# Workshop: Reading a Nanobody Interface, One Edit at a Time

A glutamate in a surface loop of the target draws two partners from the nanobody: an asparagine that hydrogen-bonds to it and a lysine that forms a salt bridge. The target is a ParB N-terminal domain-containing protein from Bacillota. The effects described here, like the structures behind them, are computed by a structural model; they are likely, but no experiment has verified them.

Target sequence: MRKNKKFTFSVEEARWYGSNHKIEQWVHSFLTTIGNNRGFSDGLKLQKRYWLGPVLCDLNMFGRCCGPEDGLKYYEPLLNFEERVKKMQLSIRDGWEVPPLIVNHNKGKFELNDGNHRYEALRRLDIHMYWVIFWDSDNHLHTLKERIKR

Starting nanobody sequence: QVQLQESGGGLVQAGGSLRLSCTVSGRSINRYTIGWFRQAAGKGREFVAAMPAPLGIAYHTDSVKGRFTISKDSAKNTMYLQMNSLKPEDTAVYYCAHTLRLSKPYRPEDYDNWGQGTQVTVSS

Predicted starting complex, target first:
Amino acid sequence: MRKNKKFTFSVEEARWYGSNHKIEQWVHSFLTTIGNNRGFSDGLKLQKRYWLGPVLCDLNMFGRCCGPEDGLKYYEPLLNFEERVKKMQLSIRDGWEVPPLIVNHNKGKFELNDGNHRYEALRRLDIHMYWVIFWDSDNHLHTLKERIKR
Amino acid sequence: QVQLQESGGGLVQAGGSLRLSCTVSGRSINRYTIGWFRQAAGKGREFVAAMPAPLGIAYHTDSVKGRFTISKDSAKNTMYLQMNSLKPEDTAVYYCAHTLRLSKPYRPEDYDNWGQGTQVTVSS
């Protein structure tokens, strides 16, 4: 059906889309709605991308790109960052199904494009593994499968 | 109060399969980590598998990896344990339990409420 159904944006849903080779569709639906990251969605459409996931990954494989710390690619004031992260921690404890993180792979390097606050919330809750959707502008994602098979 | 009801136990030949169900009443399963434990005669309760329901991360003890799969059905508020390739040493009473912890779901003492248990017997 070409009509969009109402998405839940759960891990279970994302995994179904991943298994059916439709994860890109899910990602754009997420980013343009509850993900509130239309700019990233538009950027992804500029050329062909390759996709892997959702797959369960060690969060130590990459770090945040957004926050109050010096040297991060995107700055966010400490109080704003803390407020958002703490709200997410509470939501997770109340049963919110955290959508997978979206991570760029480029020649062995990673960038966390979407999910910086979710990443921090998960780590503060002592969660060290989580669901990740990888994308790559080159067809190199096969090199990751041995590192993340579990 | 949250209540847990196990079902699906029984007698099965070695190599067979069973599916255990743990249905949660009173609250959404997504508030909890649901764990499966088992107790063989004369032994303590041992960890089998668990899932922090909102996270979808499955934990399995080493002896059941590849044979047992924990999964969630949110619409039915139920956690399943699919047990394949059963061995006589899997014979035990299987219990489900819940905790508010989202990590390190291995210890029985960290779980708040327990189901009544369901017997699984695997004959050789």

Numbering runs sequentially along each chain, not by an antibody scheme. The glutamate is target Glu97, and its partners are binder Asn30 (CDR1) and Lys72 (framework). Nearby, binder Arg31 forms a salt bridge with target Asp94. In CDR2, binder Pro54 rests on target Gly95, Leu55 on target Ile127 and Tyr130, and Ile57 on target Leu56 and Tyr130. The backbone of Leu55 also hydrogen-bonds to target Trp131. In CDR3, binder Ser103 and Lys104 both hold target Asp126, by a hydrogen bond and a salt bridge.

Each step edits the baseline, the best design so far. Try to guess each answer before reading on.

## 1. p.Ser103Pro

After p.Ser103Pro, does the binder bind the target more or less avidly?

Prediction: Much less avidly, it seems, so the baseline stays. Ser103 hydrogen-bonds to target Asp126, and with proline the model no longer finds a dependable placement. Proline's side chain cannot hydrogen-bond, and its ring stiffens the loop, which probably contributes.

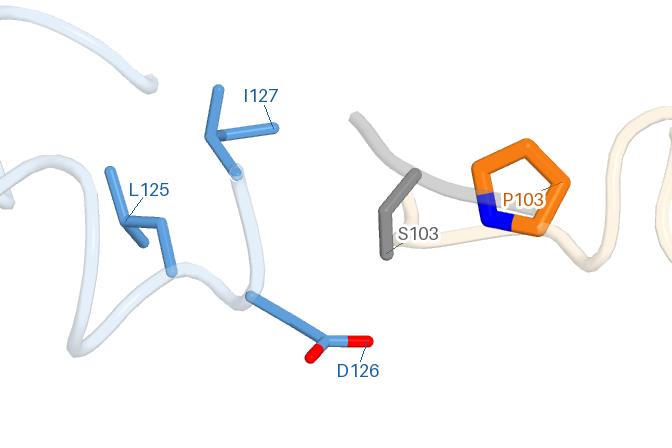
Close-up of p.Ser103Pro laid onto the earlier design's pose, old side chain gray, new one orange, and target Leu125, Asp126 and Ile127 blue. The close-ups each come from a single predicted structure, whose polar contacts are dashed; the text goes by what most predictions agree on, which may be fewer bonds.

## 2. p.Asn30Arg + p.Pro105Arg

Could you give a verdict on p.Asn30Arg + p.Pro105Arg: a help, a hindrance, or neither for binding the target?

Prediction: A serious hindrance; the baseline stays. Asn30 touches target Gly95 and hydrogen-bonds to Glu97, while Pro105 has no steady target contact. The variant has no reliable modelled pose. Arginine's charge should suit Glu97, so charge alone does not explain the loss, and the two edits cannot be separated.

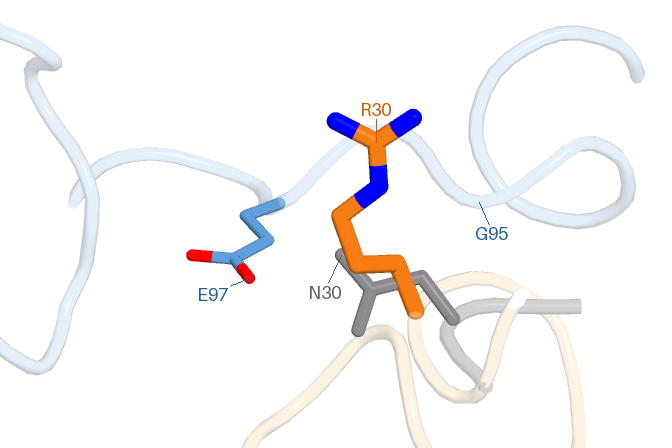
Close-up of p.Asn30Arg laid onto the earlier design's pose, with target Gly95 and Glu97.

## 3. p.Pro52Thr

True or false: the p.Pro52Thr variant would outperform the baseline in binding the target.

Prediction: False, it would fall far short, and the edit is dropped. Pro52, in CDR2, has no steady target contact, yet with threonine the predicted complex loses its definition. The contacts don't explain this; an effect on the loop's shape is one possibility, since proline is the more rigid residue.

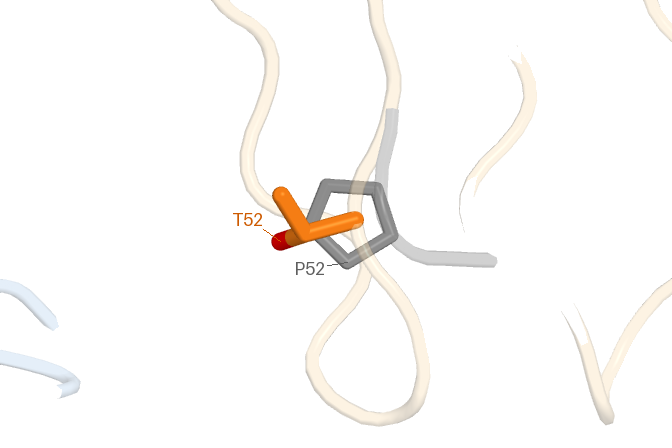
Close-up of p.Pro52Thr laid onto the earlier design's pose, with no target residue close enough to be drawn.

## 4. p.Pro54Ser + p.Asp110Arg

Does p.Pro54Ser + p.Asp110Arg hurt the binder's binding?

Prediction: Yes, it hurts binding plainly, though not drastically, and the baseline stays. Ser54 still rests on target Gly95, and position 110 has no steady target contact before or after. What disappears is the grip of binder Ser103 and Lys104 on target Asp126. The contacts don't show which edit is responsible.

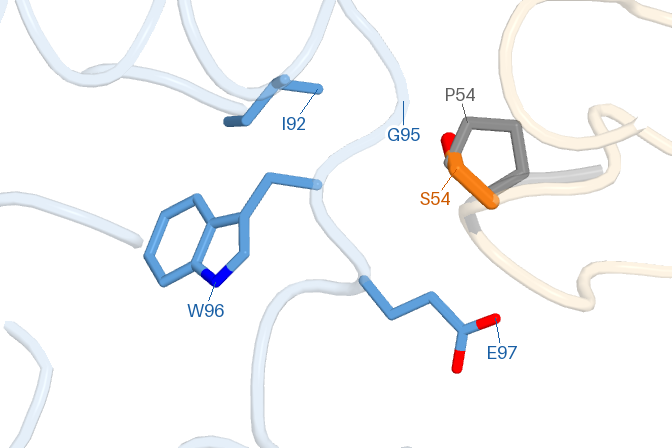
Close-up of p.Pro54Ser, with target Ile92, Gly95, Trp96 and Glu97.

## 5. p.Gly56Ile

What happens to binding in the p.Gly56Ile variant?

Prediction: It likely goes down sharply; the baseline is unchanged. Gly56, in CDR2, only grazes target Trp131. With isoleucine, no trustworthy pose emerges. A bulky side chain where there was none may simply not fit.

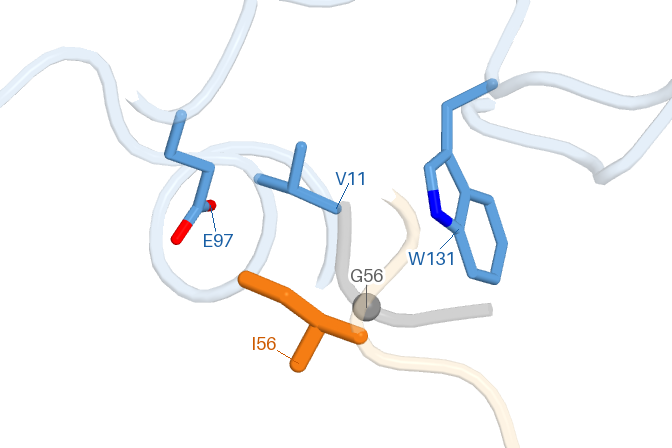
Close-up of p.Gly56Ile, with target Val11, Glu97 and Trp131.

## 6. p.Ile57Asp

After p.Ile57Asp, does the binder bind the target more or less avidly?

Prediction: Far less avidly, it seems, and the edit is set aside. Ile57 nestles against target Leu56 and Tyr130. Aspartate leaves the model without a settled complex, probably because a charged side chain is a poor substitute for a greasy one here.

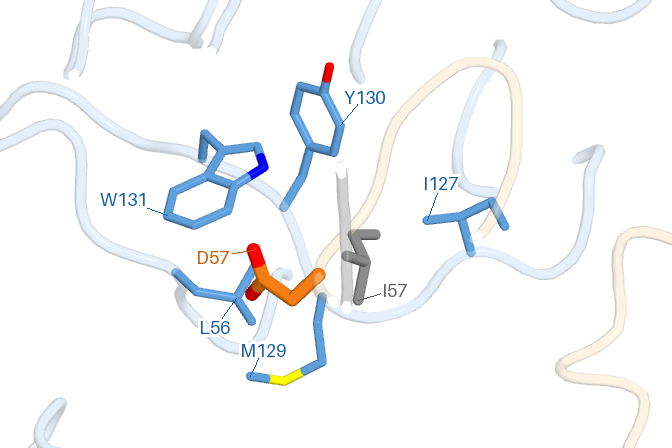
Close-up of p.Ile57Asp laid onto the earlier design's pose, with target Leu56, Ile127, Met129, Tyr130 and Trp131.

## 7. p.Ile57Pro + p.Ser103Ile

Could you give a verdict on p.Ile57Pro + p.Ser103Ile: a help, a hindrance, or neither?

Prediction: A large hindrance to binding, so the baseline holds. The first edit alters the residue resting on target Leu56 and Tyr130; the second removes the hydroxyl that bonds to target Asp126. The pose is again uncertain. Isoleucine cannot replace that hydrogen bond, but the pair doesn't reveal each edit's share.

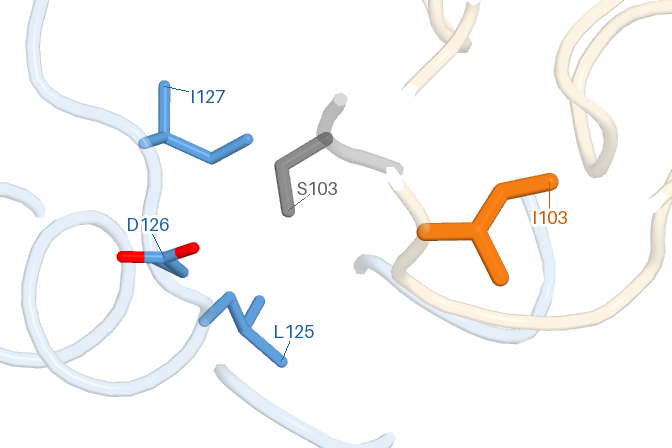
Close-up of p.Ser103Ile laid onto the earlier design's pose, with target Leu125, Asp126 and Ile127.

## 8. p.Pro54Ala

True or false: the p.Pro54Ala variant would outperform the baseline in binding the target.

Prediction: True, it would outperform it by a wide margin, and Ala54 is carried forward. Pro54 touches only target Gly95; Ala54 touches both Gly95 and Glu97. Neighboring Leu55 trades target Ile127 for Ile92 and Val98. The smaller side chain may let CDR2 sit better against this loop.

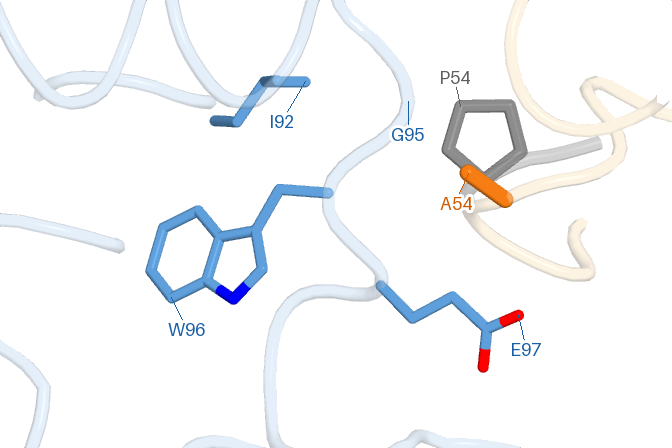
Close-up of p.Pro54Ala, with target Ile92, Gly95, Trp96 and Glu97.

## 9. p.Ala54Tyr

Does p.Ala54Tyr hurt the binder's binding?

Prediction: Yes, it hurts binding severely, and Ala54 stays. Alanine lies against target Gly95 and Glu97; with tyrosine, the model cannot place the binder with confidence. The large aromatic ring is probably too big for this spot.

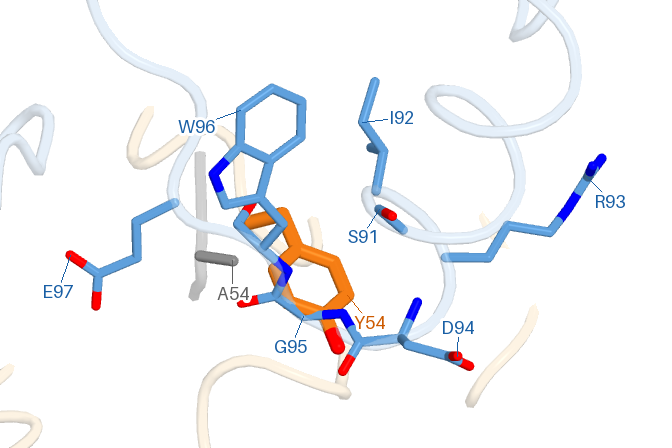
Close-up of p.Ala54Tyr laid onto the earlier design's pose, with target Ser91, Ile92, Arg93, Asp94, Gly95, Trp96 and Glu97.

## 10. p.Leu55Phe

What happens to binding in the p.Leu55Phe variant?

Prediction: It likely drops a long way, so Leu55 stays. Phe55 keeps target Ile92 and Tyr130 and the backbone hydrogen bond to Trp131, but swaps Val98 for Ile127, and the whole pose shifts. Phenylalanine is greasy too, so its greater size is the likelier problem.

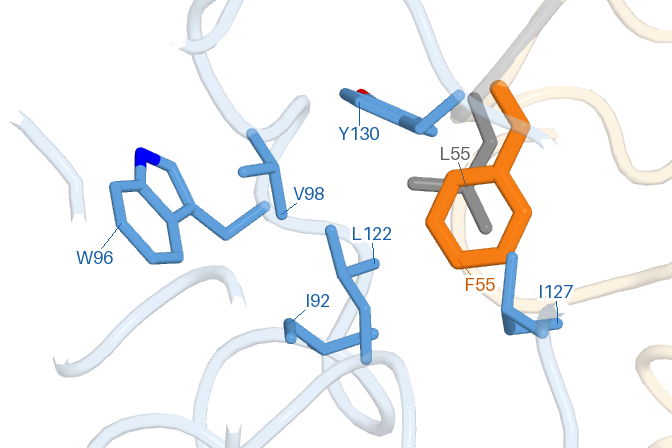
Close-up of p.Leu55Phe, with target Ile92, Trp96, Val98, Leu122, Ile127 and Tyr130.

## 11. p.Ala54Pro + p.Ala58Pro

After p.Ala54Pro + p.Ala58Pro, does the binder bind the target more or less avidly?

Prediction: Much less avidly, it seems, and the baseline stands. Pro54 merely restores the starting residue, which had a defined interface. Ala58 has no steady target contact, yet the pair has no dependable pose. That points to Pro58 as the disruptive newcomer, perhaps by stiffening CDR2.

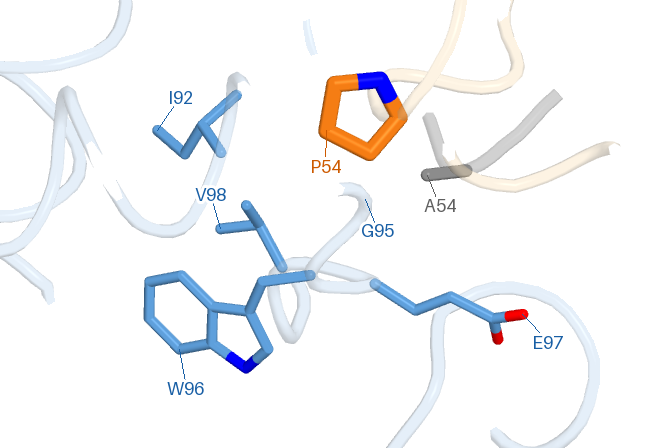
Close-up of p.Ala54Pro laid onto the earlier design's pose, with target Ile92, Gly95, Trp96, Glu97 and Val98.

## 12. p.Arg31His + p.Ser103Thr

Could you give a verdict on p.Arg31His + p.Ser103Thr: a help, a hindrance, or neither?

Prediction: A clear hindrance to binding, and neither edit is kept. In this baseline Arg31 lies lightly against target Arg93, Asp94 and Gly95; His31 reaches only Asp94. Thr103 touches target Asp126 and Ile127 but loses the hydrogen bond to Asp126, and Lys104 loses its salt bridge there. The weaker hold on Asp126 may matter, though the edits' shares are unknown.

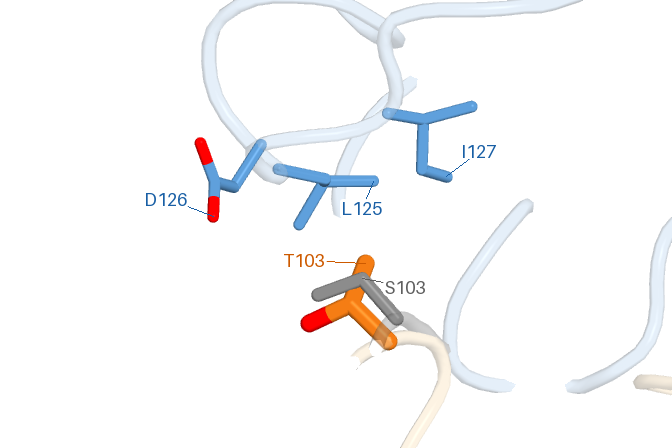
Close-up of p.Ser103Thr, with target Leu125, Asp126 and Ile127.

## 13. p.Ser103Tyr

True or false: the p.Ser103Tyr variant would outperform the baseline in binding the target.

Prediction: False, it would underperform badly, so Ser103 remains. Tyr103 lies against target Asp126 and His128 but gives up serine's hydrogen bond. Also gone are Lys104's salt bridge to Asp126, Ile57's contact with target Leu56 and Leu102's with target Ile127. Tyrosine's bulk probably disturbs its neighbors.

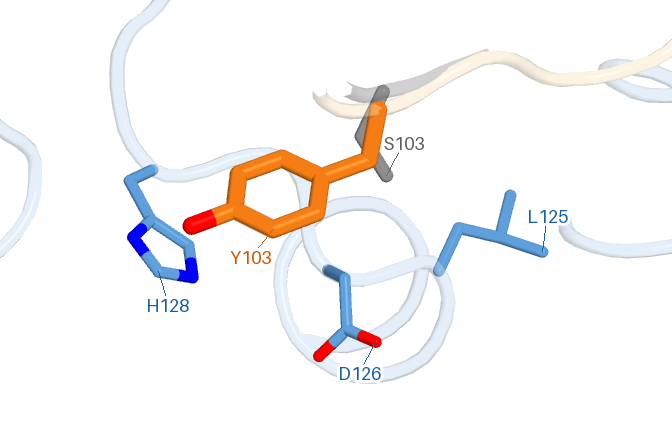
Close-up of p.Ser103Tyr, with target Leu125, Asp126 and His128.

## 14. p.Arg31Asn

Does p.Arg31Asn hurt the binder's binding?

Prediction: Yes, it hurts binding greatly, and Arg31 stays. Asn31 still brushes target Asp94 and Gly95, and binder Leu55 even gains target Ile127. What asparagine lacks is arginine's positive charge, a natural match for Asp94, and that is the likeliest reason.

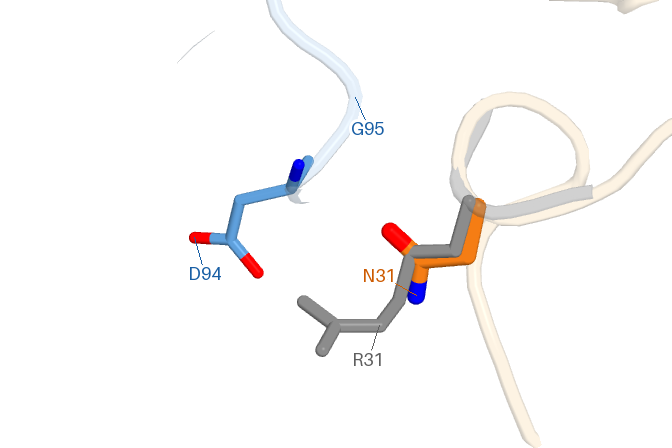
Close-up of p.Arg31Asn, with target Asp94 and Gly95.

## 15. p.Ser103Arg

What happens to binding in the p.Ser103Arg variant?

Prediction: It likely goes down, plainly but not drastically; the baseline is kept. Arg103 gains a salt bridge with target Asp126 and hydrogen-bonds to its backbone. Yet Lys104 loses its own salt bridge with Asp126, and Leu55 loses target Val98. One positive charge seems to replace another, rather than adding to it.

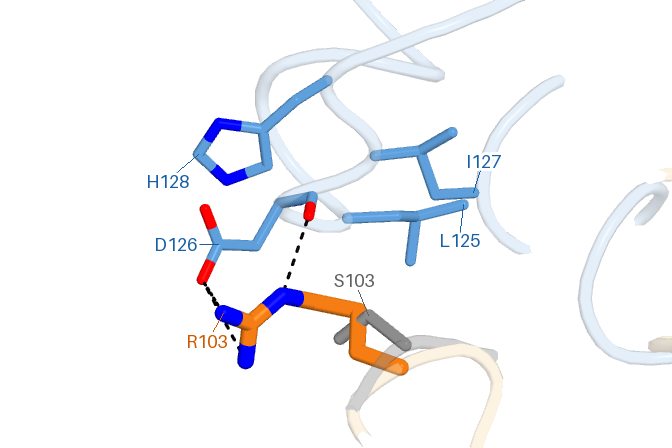
Close-up of p.Ser103Arg, with target Leu125, Asp126, Ile127 and His128.

## 16. p.Pro52Val + p.Ala54Asn

After p.Pro52Val + p.Ala54Asn, does the binder bind the target more or less avidly?

Prediction: More avidly, it seems, by a plain margin, and both edits are carried forward. Val52, like Pro52, has no steady target contact. Asn54 keeps target Gly95 and Glu97, adds Trp96, and its side chain hydrogen-bonds to the backbone of Ile92 and Trp96. Ile57 loses target Leu56. Asparagine's polar side chain plausibly helps, but the edits are not tested apart.

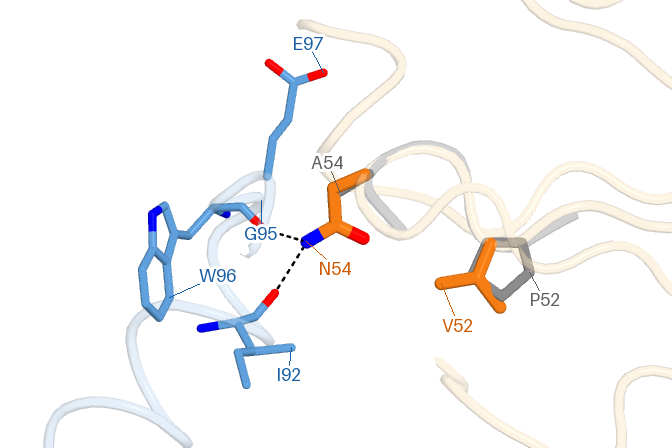
Close-up of p.Ala54Asn and p.Pro52Val, with target Ile92, Gly95, Trp96 and Glu97.

## 17. p.Asn54Gln + p.Ser103Thr

Could you give a verdict on p.Asn54Gln + p.Ser103Thr: a help, a hindrance, or neither?

Prediction: A plain hindrance to binding, so Asn54 and Ser103 stay. Gln54 keeps the hydrogen bond to the backbone of target Ile92 but loses the one to Trp96, along with contacts to Trp96 and Glu97. Thr103 touches target Asp126 without serine's hydrogen bond. Leu55 gains target Leu122 and Ile127, which evidently doesn't compensate. Glutamine's extra length may suit the site less well, though the edits' effects are mixed.

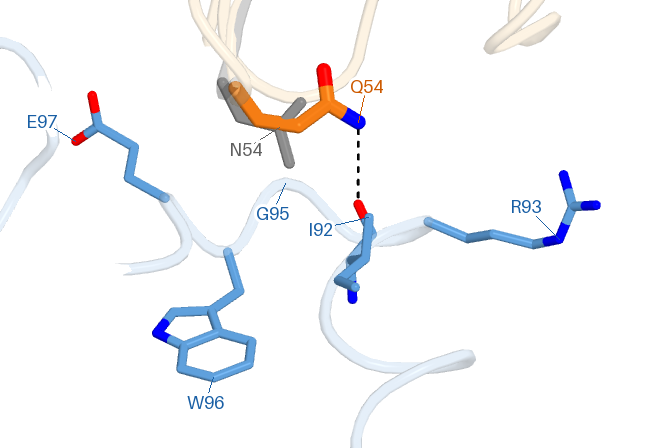
Close-up of p.Asn54Gln, with target Ile92, Arg93, Gly95, Trp96 and Glu97.

## The best design

The best design carries Val52 and Asn54, and is predicted to bind far better than the start.

Final nanobody sequence: QVQLQESGGGLVQAGGSLRLSCTVSGRSINRYTIGWFRQAAGKGREFVAAMVANLGIAYHTDSVKGRFTISKDSAKNTMYLQMNSLKPEDTAVYYCAHTLRLSKPYRPEDYDNWGQGTQVTVSS

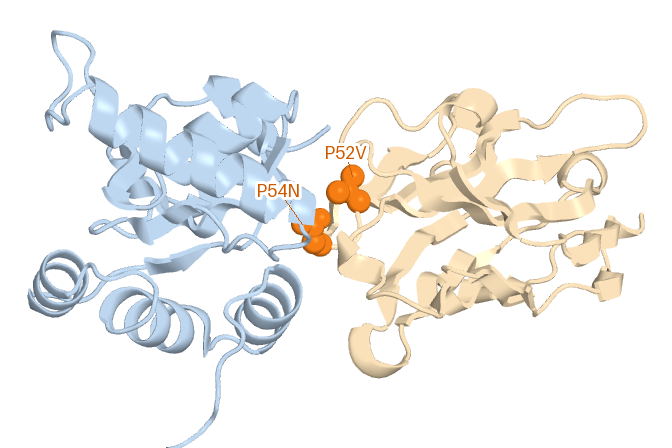
The whole final complex, target pale blue and binder pale orange, with the side chains that differ from the start as orange spheres.

## What this target wants from a binder

The predictions favor a compact side chain at binder position 54, beside target Gly95. Alanine beats proline there, and asparagine, arriving with Val52, does better still. Tyrosine fares badly, and glutamine, tested alongside Thr103, also loses ground.

At position 103, keep serine for target Asp126. Proline, tyrosine and arginine each lose alone; isoleucine and threonine appear only in losing pairs. Lys104 often loses its salt bridge to Asp126 in these variants, so watch that neighbor.

At position 31, favor arginine opposite target Asp94. Asparagine alone is much worse, and histidine falls short within a pair. Asn30 and Lys72 both engage target Glu97; Asn30 is tested only in a pair, and Lys72 not at all.

For the greasy contacts, keep Leu55, whose backbone also bonds to target Trp131, and Ile57 against target Tyr130. Avoid phenylalanine at 55 and a charge at 57. Leave Gly56 small.

Finally, respect positions without target contacts. Thr52 alone is strongly disfavored, while Val52 is accepted alongside Asn54, and Pro58 looks risky.